Engineer: The target is a cyclic nucleotide-binding domain-containing protein from Bacteroidota. Its site is mostly helical, with some strand and loop residues, and mixes hydrophobic patches with charged side chains.

Target sequence: MFQVFEDYLQQWVDISKEDMDRIGAASVEKKLRKWQSLLHDGEVWKMNCFITSGCFRLYRFSPDGTDHTLRFGVENWWISDQESYNHDRPSECNIEALTASTVILWPKLKWEELLHTIPALKLFQDQLFARSLEMSNRRIYSLISGSAEERYLEFQKTYPNVFNQVPLHMVASYLGISRETLSRVRASFTKK

Starting minibinder, 64 residues: SEEAKEKMRKKIRGFYPFLKENVPELIEPFEKAIENYSLTDLFFIYLELYKILADFEFYEKFNN

This is the structural model for those sequences.
């Protein structure tokens, strides 16, 4: 499964075999069963996590106990609670596998050492930051001004294959709409 | 409740100095619509703003 990451990274930056070997040597592969947790609420998130196969969600409970899906993770994505990571603070989030999945993990300190010593990886990280900001901006715009239909279309662009892999209520949760509304909106786009 | 919504609005407005510096295009849309959002929408917006802040903090650590 490291080959999946290697192919992915080479699409972003030119990186030497020596540096790629160093990155790989600092990593650990982990397989997860469907519904297995990678992060439980109350734990500190100390990993850089790249998804090589499968599907995940990041979610938390609001004060009233409602389950809120914040984002999904699919192959070739990173998944994190960045606030917990940055501040070494207990997370209020959960990360769970929604299908049988495989990830590559780097401990925080190992990843930070690689960023300091491998210029190509640092360049990659800067590019990843720009992409992440763009995606967050698009989600906020969708929430600010999007009808249920517009939110659904933006979701399809961001996650073209997630709908087939996850329970309907998780997608509805992510979009901030009821399951009934999501079913109606989806039906309106599939009629011909 | 309207009290819970107003608490969330206050938290979101606390991001305005950061947004003005880094994502100013979000200010006007927020002000036009913030009074009309559900508590769930306000909560998601707040959490996404918090993620943006966390991503900037990480970026700044390795760029100055």
């Amino acid at each position: 499964m490291f080959q999946v990451f290697e192919d992915y990274l080479q699409q972003w930056v030119d990186i030497s075999k020596e540096d790629m070997d160093r990155i790989g040597a600092a990593s650990v592969e982990k397989k997860l069963r469907k519904w297995q947790s990678l992060l439980h609420d109350g734990e500190v998130w100390k990993m850089n996590c790249f998804i090589t196969s499968g599907c995940f969600r990041l979610y938390r409970f609001s004060p009233d106990g409602t389950d809120h899906t914040l984002r999904f993770g699919v192959e070739n994505w990173w998944i994190s609670d960045q606030e917990s990571y940055n501040h070494d603070r207990p997370s209020e989030c959960n990360i769970e596998a929604l299908t049988a999945s495989t990830v590559i993990l780097w401990p925080k300190l190992k990843w930070e050492e690689l960023l300091h010593t491998i210029p190509a990886l640092k360049l990659f990280q800067d590019q990843l930051f720009a992409r992440s900001l763009e995606m967050s901006n698009r989600r906020i715009y969708s929430l600010i001004s999007g009808s249920a239909e517009e939110r659904y279309l933006e979701f399809q662009k961001t996650y073209p294959n997630v709908f087939n892999q996850v329970p309907l209520h998780m997608v509805a949760s992510y979009l901030g709409i009821s399951r009934e509304t999501l079913s109606r909106v989806r039906a309106s786009f599939t009629k011909k | 409740s309207e009290e819970a919504k107003e608490k969330m609005r206050k938290k979101i407005r606390g991001f305005y100095p950061f947004l003005k510096e880094n994502v100013p295009e979000l200010i006007e849309p927020f002000e036009k619509a913030i009074e009309n959002y559900s508590l769930t929408d306000l909560f998601f917006i707040y959490l996404e703003l918090y993620k943006i802040l966390a991503d900037f903090e990480f970026y700044e650590k390795f760029n100055n």

Analyst: Every structure and outcome here is computed, with nothing measured in a lab. The binder's third helix supplies most of the interface, while its second helix and the following loop cover the target's Ile140, Tyr141 and Ile144.

Engineer: The first trial changes binder tyrosine 50 to lysine. On the third helix, the tyrosine rests against the target's Glu83. What happens?

Analyst: The variant is a better predicted binder and becomes the current lead. Lys50 forms a salt bridge with Glu83, which probably outweighs the cost of sitting near the target's positive Arg60.

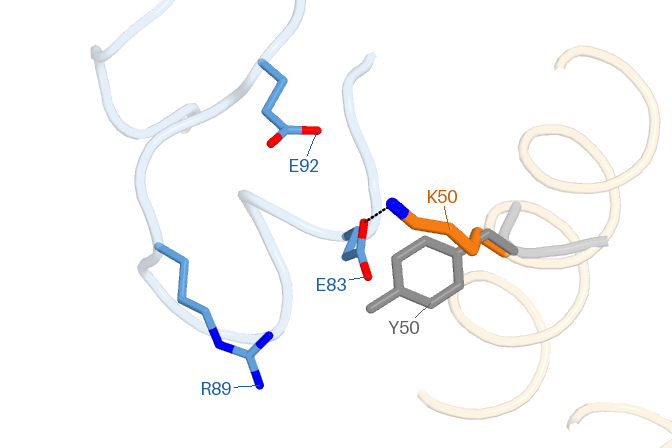
Tyrosine 50 to lysine, with the old side chain gray, the new one orange, and target residues Glu83, Arg89 and Glu92 blue. Only one of the repeated predictions is pictured each time, with dashes for its possible hydrogen bonds; the discussion ignores those that don't recur across predictions.

Engineer: What about leucine 47 to glutamate? One turn earlier in that helix, the leucine touches the target's Arg60 and Leu70.

Analyst: Predicted binding is about the same, so Leu47 stays. Glu47 pairs with Arg60 and still touches Leu70. The salt bridge may only repay the cost of drawing a charge partly out of water.

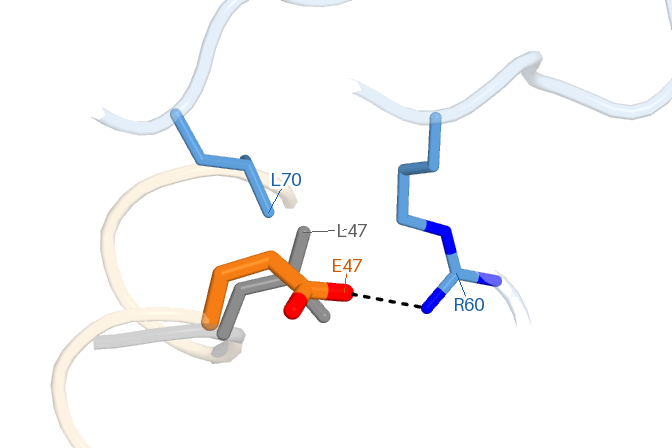
Leucine 47 to glutamate, beside target Arg60 and Leu70.

Engineer: Binder Phe43, early in the third helix, lies against the target's Arg60 and His68. How does phenylalanine 43 to glutamine fare?

Analyst: It makes a far poorer predicted binder. Gln43 only grazes the target's Ser62 and Pro63. Elsewhere the binder gains contacts with target Asn137 and Ile140, but loses its salt bridge to Arg151 and some packing on Leu70 and Ile144. That suggests the binder shifts in the site, spreading the damage beyond the missing ring.

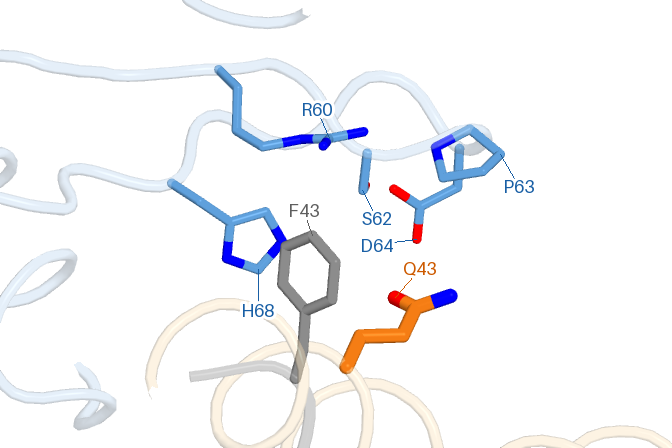
Phenylalanine 43 to glutamine, with target Arg60, Ser62, Pro63 and His68.

Engineer: At the other end of that helix, Lys61 makes a salt bridge with the target's Glu112. What does lysine 61 to asparagine do?

Analyst: The result is a poorer predicted binder. Asn61 has no lasting target contact, and binder Asn63 loses its hydrogen bond to target Asp126. The long, positive lysine likely helps tether this end.

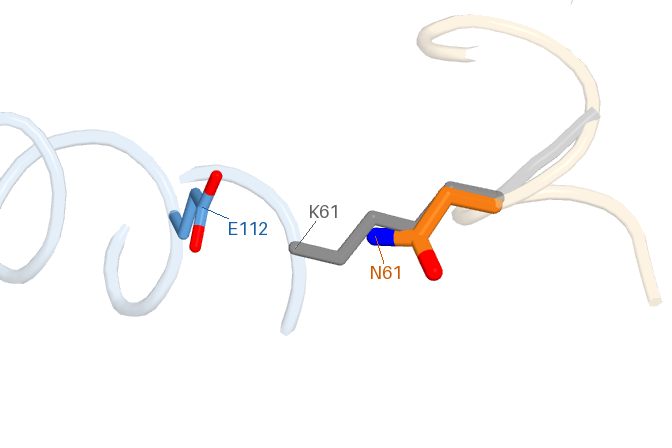
Lysine 61 to asparagine, near target Glu112.

Engineer: Suppose the ring against target Arg60 and His68 gives way to an acid, with phenylalanine 43 to aspartate?

Analyst: That design is a poorer predicted binder than the current lead. Asp43 gains a salt bridge to Arg60 and a hydrogen bond to His68, but binder Phe44 and Leu49 lose contact with target Ser173 and Ile140, respectively. The polar bonds may not make up for lost packing and a partly buried charge.

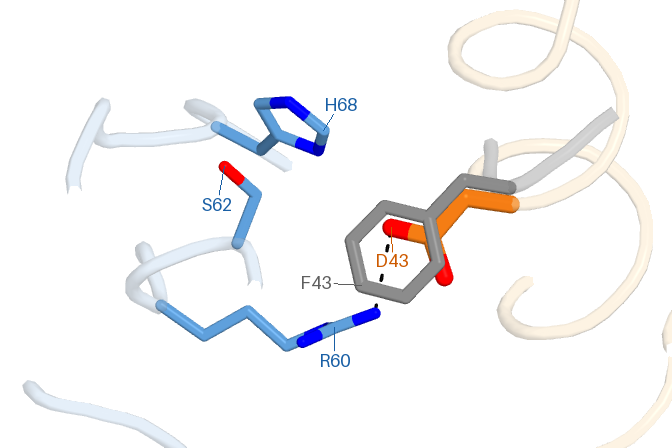
Phenylalanine 43 to aspartate, with target Arg60, Ser62 and His68.

Engineer: Next is aspartate 41 to tryptophan. Near the start of the third helix, the aspartate pairs with the target's Arg151.

Analyst: This is a far poorer predicted binder. Trp41 lies against target Leu143, Arg151 and Gly176, but the salt bridge is gone. Despite some new packing elsewhere, binder Phe43, Phe44 and Glu48 each lose an interaction. Both the missing charge and the added bulk could be responsible.

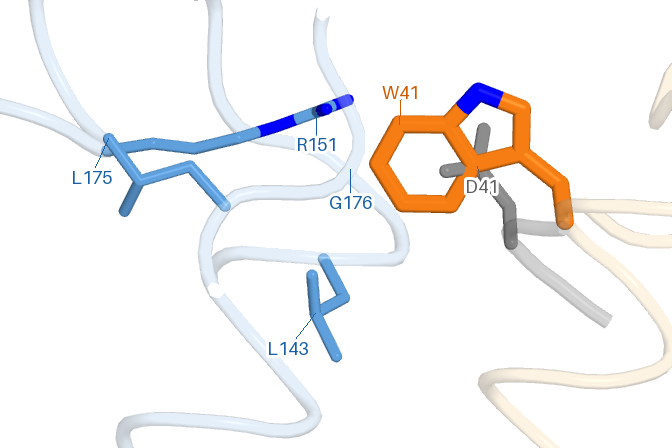
Aspartate 41 to tryptophan, among target Leu143, Arg151, Leu175 and Gly176.

Engineer: In the loop before that helix, Tyr37 leans on the target's Ile144. What comes of tyrosine 37 to leucine?

Analyst: A better predicted binder results, so the current lead now carries Leu37 with Lys50. Leucine touches the same Ile144, leaving no obvious explanation in the contacts. A smaller, wholly nonpolar side chain may simply fit more comfortably.

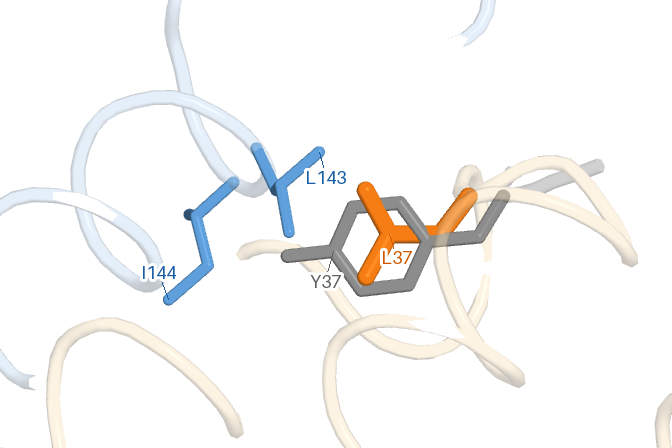
Tyrosine 37 to leucine, beside target Leu143 and Ile144.

Engineer: On this background, Leu47 still touches target Arg60 and Leu70. How does leucine 47 to glutamate do here?

Analyst: Again it is a comparable predicted binder, and it is not kept. Glu47 bridges to Arg60 and holds on to Leu70, while binder Lys51 and Asp55 lose hydrogen bonds to target Ser132. Gains and losses plausibly cancel.

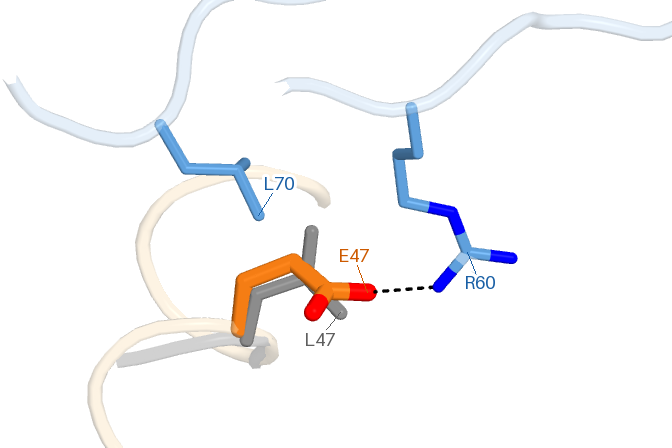
Leucine 47 to glutamate in the Leu37 design, with target Arg60 and Leu70.

Engineer: And leucine 53 to lysine? That third-helix leucine makes no consistent contact with the target.

Analyst: The prediction hardly moves, and Leu53 remains. Lysine does not engage the target either, which probably explains why the charge is tolerated.

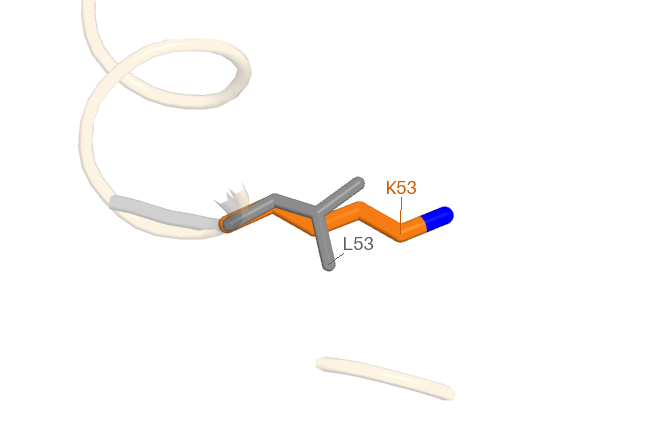
Leucine 53 to lysine, with no target residue near enough to draw.

Engineer: In the second helix, Pro29 sits against the target's Tyr141. What follows from proline 29 to valine?

Analyst: It is neither a better nor a poorer predicted binder, so proline stays. Val29 touches target Ile144 instead, apparently trading one hydrophobic contact for another of similar worth.

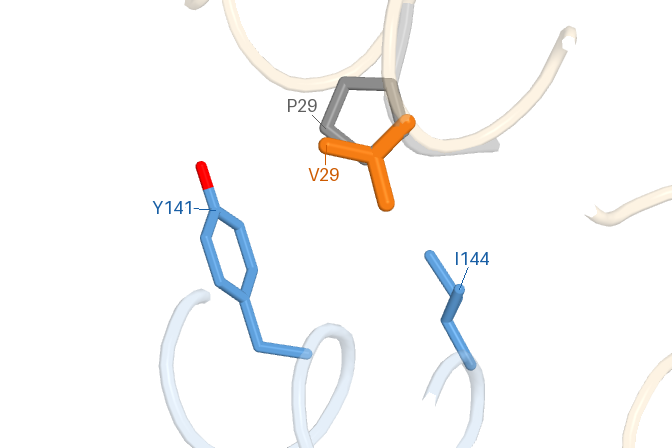
Proline 29 to valine, near target Tyr141 and Ile144.

Engineer: Glu48, in the third helix, hydrogen-bonds to target Ser136, forms a salt bridge with Arg139, and rests against both and Ile140. What about glutamate 48 to leucine?

Analyst: The substitution gives a poorer predicted binder. Leu48 still touches Arg139 and Ile140 but can make neither polar bond. This spot seems to reward a carboxylate beyond the packing its side chain provides.

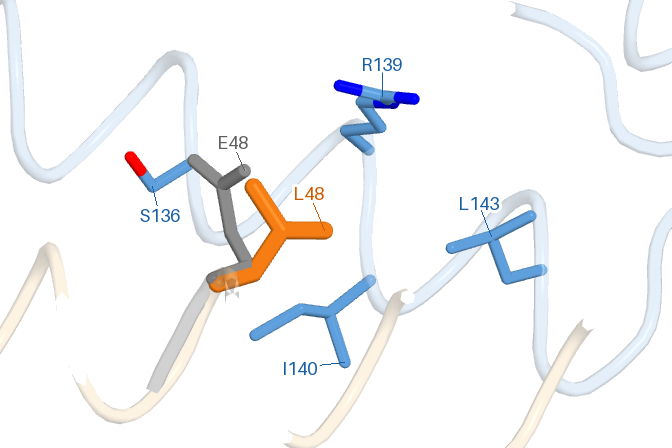
Glutamate 48 to leucine, with target Ser136, Arg139, Ile140 and Leu143.

Engineer: Phenylalanine 43 to glycine removes the whole side chain that meets target Arg60 and His68. What is the outcome?

Analyst: Predicted binding is roughly unchanged, and the current lead keeps Phe43. Gly43 has no stable target contact, and binder Phe44 loses touch with target Ser173. The ring therefore looks dispensable. Glutamine and aspartate probably suffer from the polar groups they introduce more than from the packing they remove.

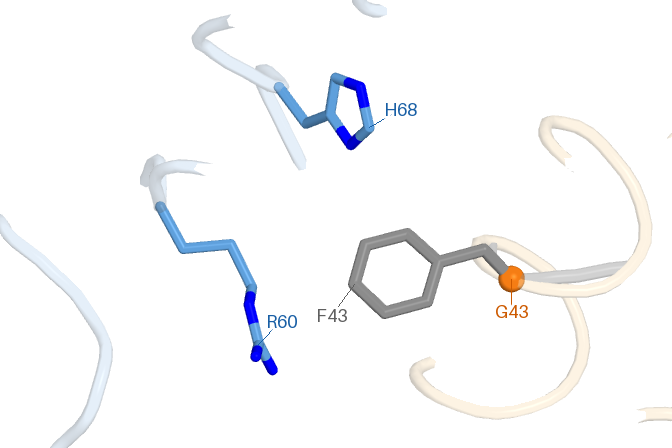
Phenylalanine 43 to glycine, beside target Arg60 and His68.

Engineer: Phe62 ends the third helix against target Glu112, Leu115, His116 and Lys122, with a backbone hydrogen bond to Lys122. How does phenylalanine 62 to leucine compare?

Analyst: It comes out as a similar predicted binder and is not carried forward. Leu62 retains only the packing on Leu115 and Lys122, and binder Phe58 loses contact with Leu115. A smaller hydrophobic group appears sufficient.

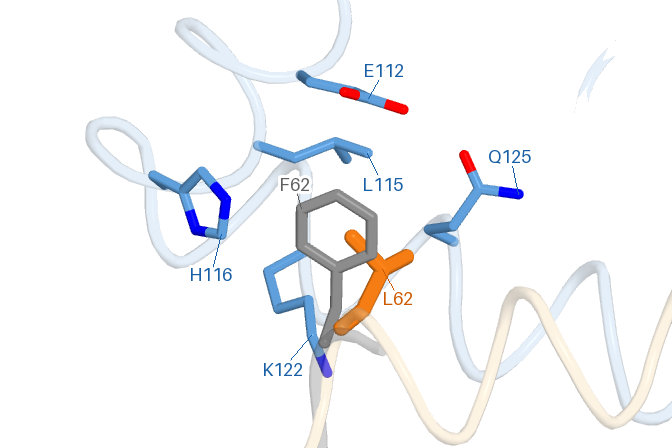
Phenylalanine 62 to leucine, among target Glu112, Leu115, His116 and Lys122.

Engineer: What if leucine 47 to alanine shortens the side chain lying on target Arg60 and Leu70?

Analyst: There is little change in predicted binding, and leucine stays. Ala47 just brushes Leu70, while binder Lys50 loses its bridge to target Glu83. Binder Lys51 loses its hydrogen bond to target Ser132 but also escapes the like charge of Arg71, which may compensate. As with glutamate, the result suggests that leucine is not essential here.

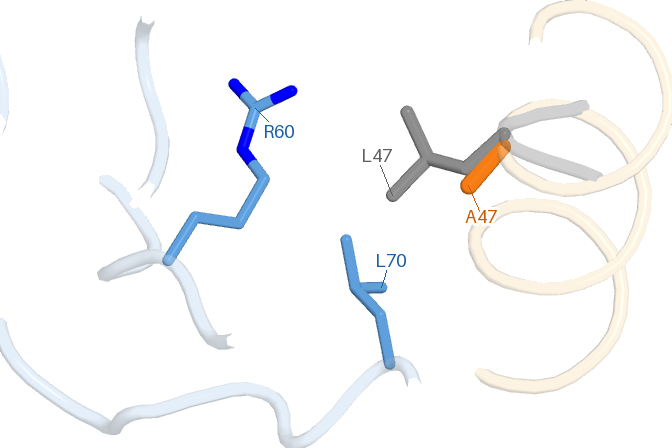
Leucine 47 to alanine, with target Arg60 and Leu70.

Engineer: In the binder's tail, Asn63 hydrogen-bonds to target Lys122 and Asp126. What does asparagine 63 to arginine bring?

Analyst: The two are about level as predicted binders, so Asn63 remains. Arg63 merely skims Lys122, and binder Phe56 loses contact with target Leu133. Hydrogen bonds at a chain end may be worth little, since water can readily replace them.

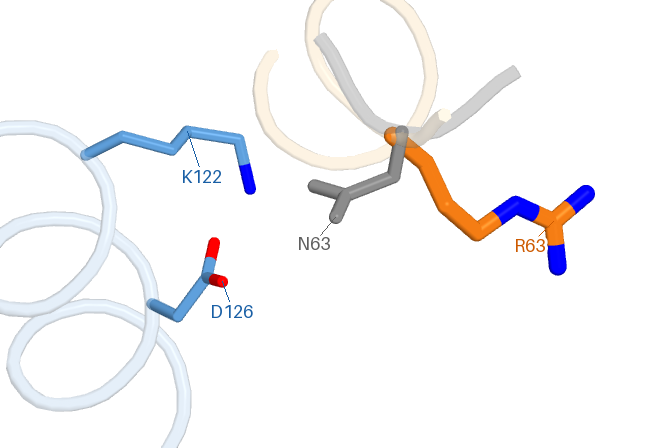
Asparagine 63 to arginine, near target Lys122 and Asp126.

Engineer: In the current lead's second helix, Phe30 touches the target's Ile144. How about phenylalanine 30 to isoleucine?

Analyst: That yields a better predicted binder, and Ile30 joins Leu37 and Lys50 in the current lead. The isoleucine settles against target Ile140 instead. Its compact, branched shape may suit this aliphatic patch better than a broad ring.

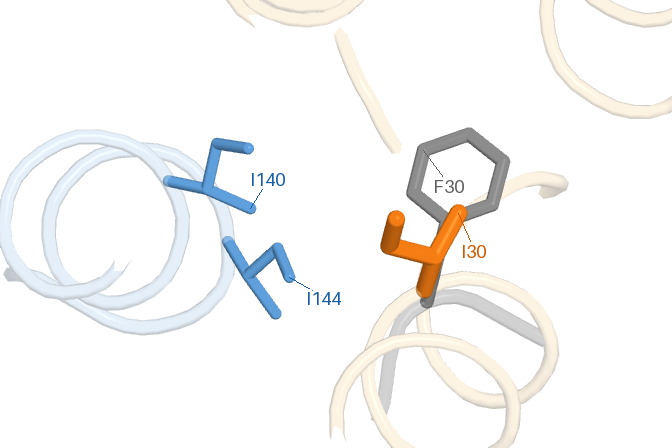
Phenylalanine 30 to isoleucine, beside target Ile140 and Ile144.

Engineer: On the same helix, Glu25 has a backbone hydrogen bond with target Tyr141. What happens with glutamate 25 to isoleucine?

Analyst: It is much the same as a predicted binder, and Glu25 is retained. Ile25 makes only glancing contact with Tyr141 and the hydrogen bond disappears, suggesting that bond contributes little.

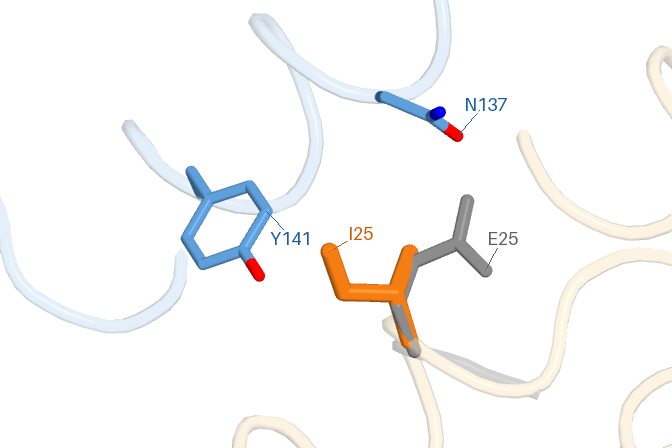
Glutamate 25 to isoleucine, with target Asn137 and Tyr141.

Engineer: Which design is best overall?

Analyst: The one combining tyrosine 50 to lysine, tyrosine 37 to leucine and phenylalanine 30 to isoleucine. It is a far better predicted binder than the start, and its interface is modelled with confidence.

Its sequence: SEEAKEKMRKKIRGFYPFLKENVPELIEPIEKAIENLSLTDLFFIYLELKKILADFEFYEKFNN

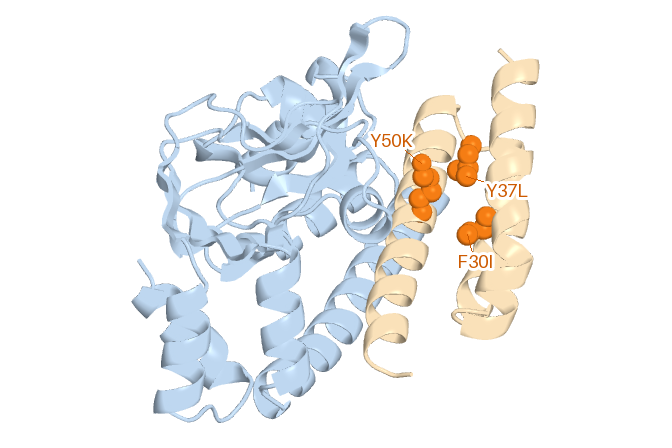
The whole final complex, with the target pale blue, the binder pale orange, and the side chains that differ from the start as orange spheres.

Engineer: So what does this target want from a binder?

Analyst: The predictions favor complementary charges along the binder's third helix: Asp41 for target Arg151, Glu48 near Ser136 and Arg139, Lys50 for Glu83, and Lys61 for Glu112. Over the target's Ile140 and Ile144, they favor aliphatic side chains at binder positions 30 and 37 over the starting aromatics. Binder Phe44, Ile52, Phe56, Phe58 and Tyr59 supply much of the remaining modelled packing, though no trial tests them.

Binder positions 25, 29, 47, 53, 62 and 63 tolerate the substitutions tried, and position 43 accepts phenylalanine or glycine. The predictions argue against glutamine or aspartate at 43, and against giving up the charges at 41, 48 and 61. A new salt bridge alone does not ensure a better predicted binder, as positions 43 and 47 show, so each is best weighed against the contacts it disturbs.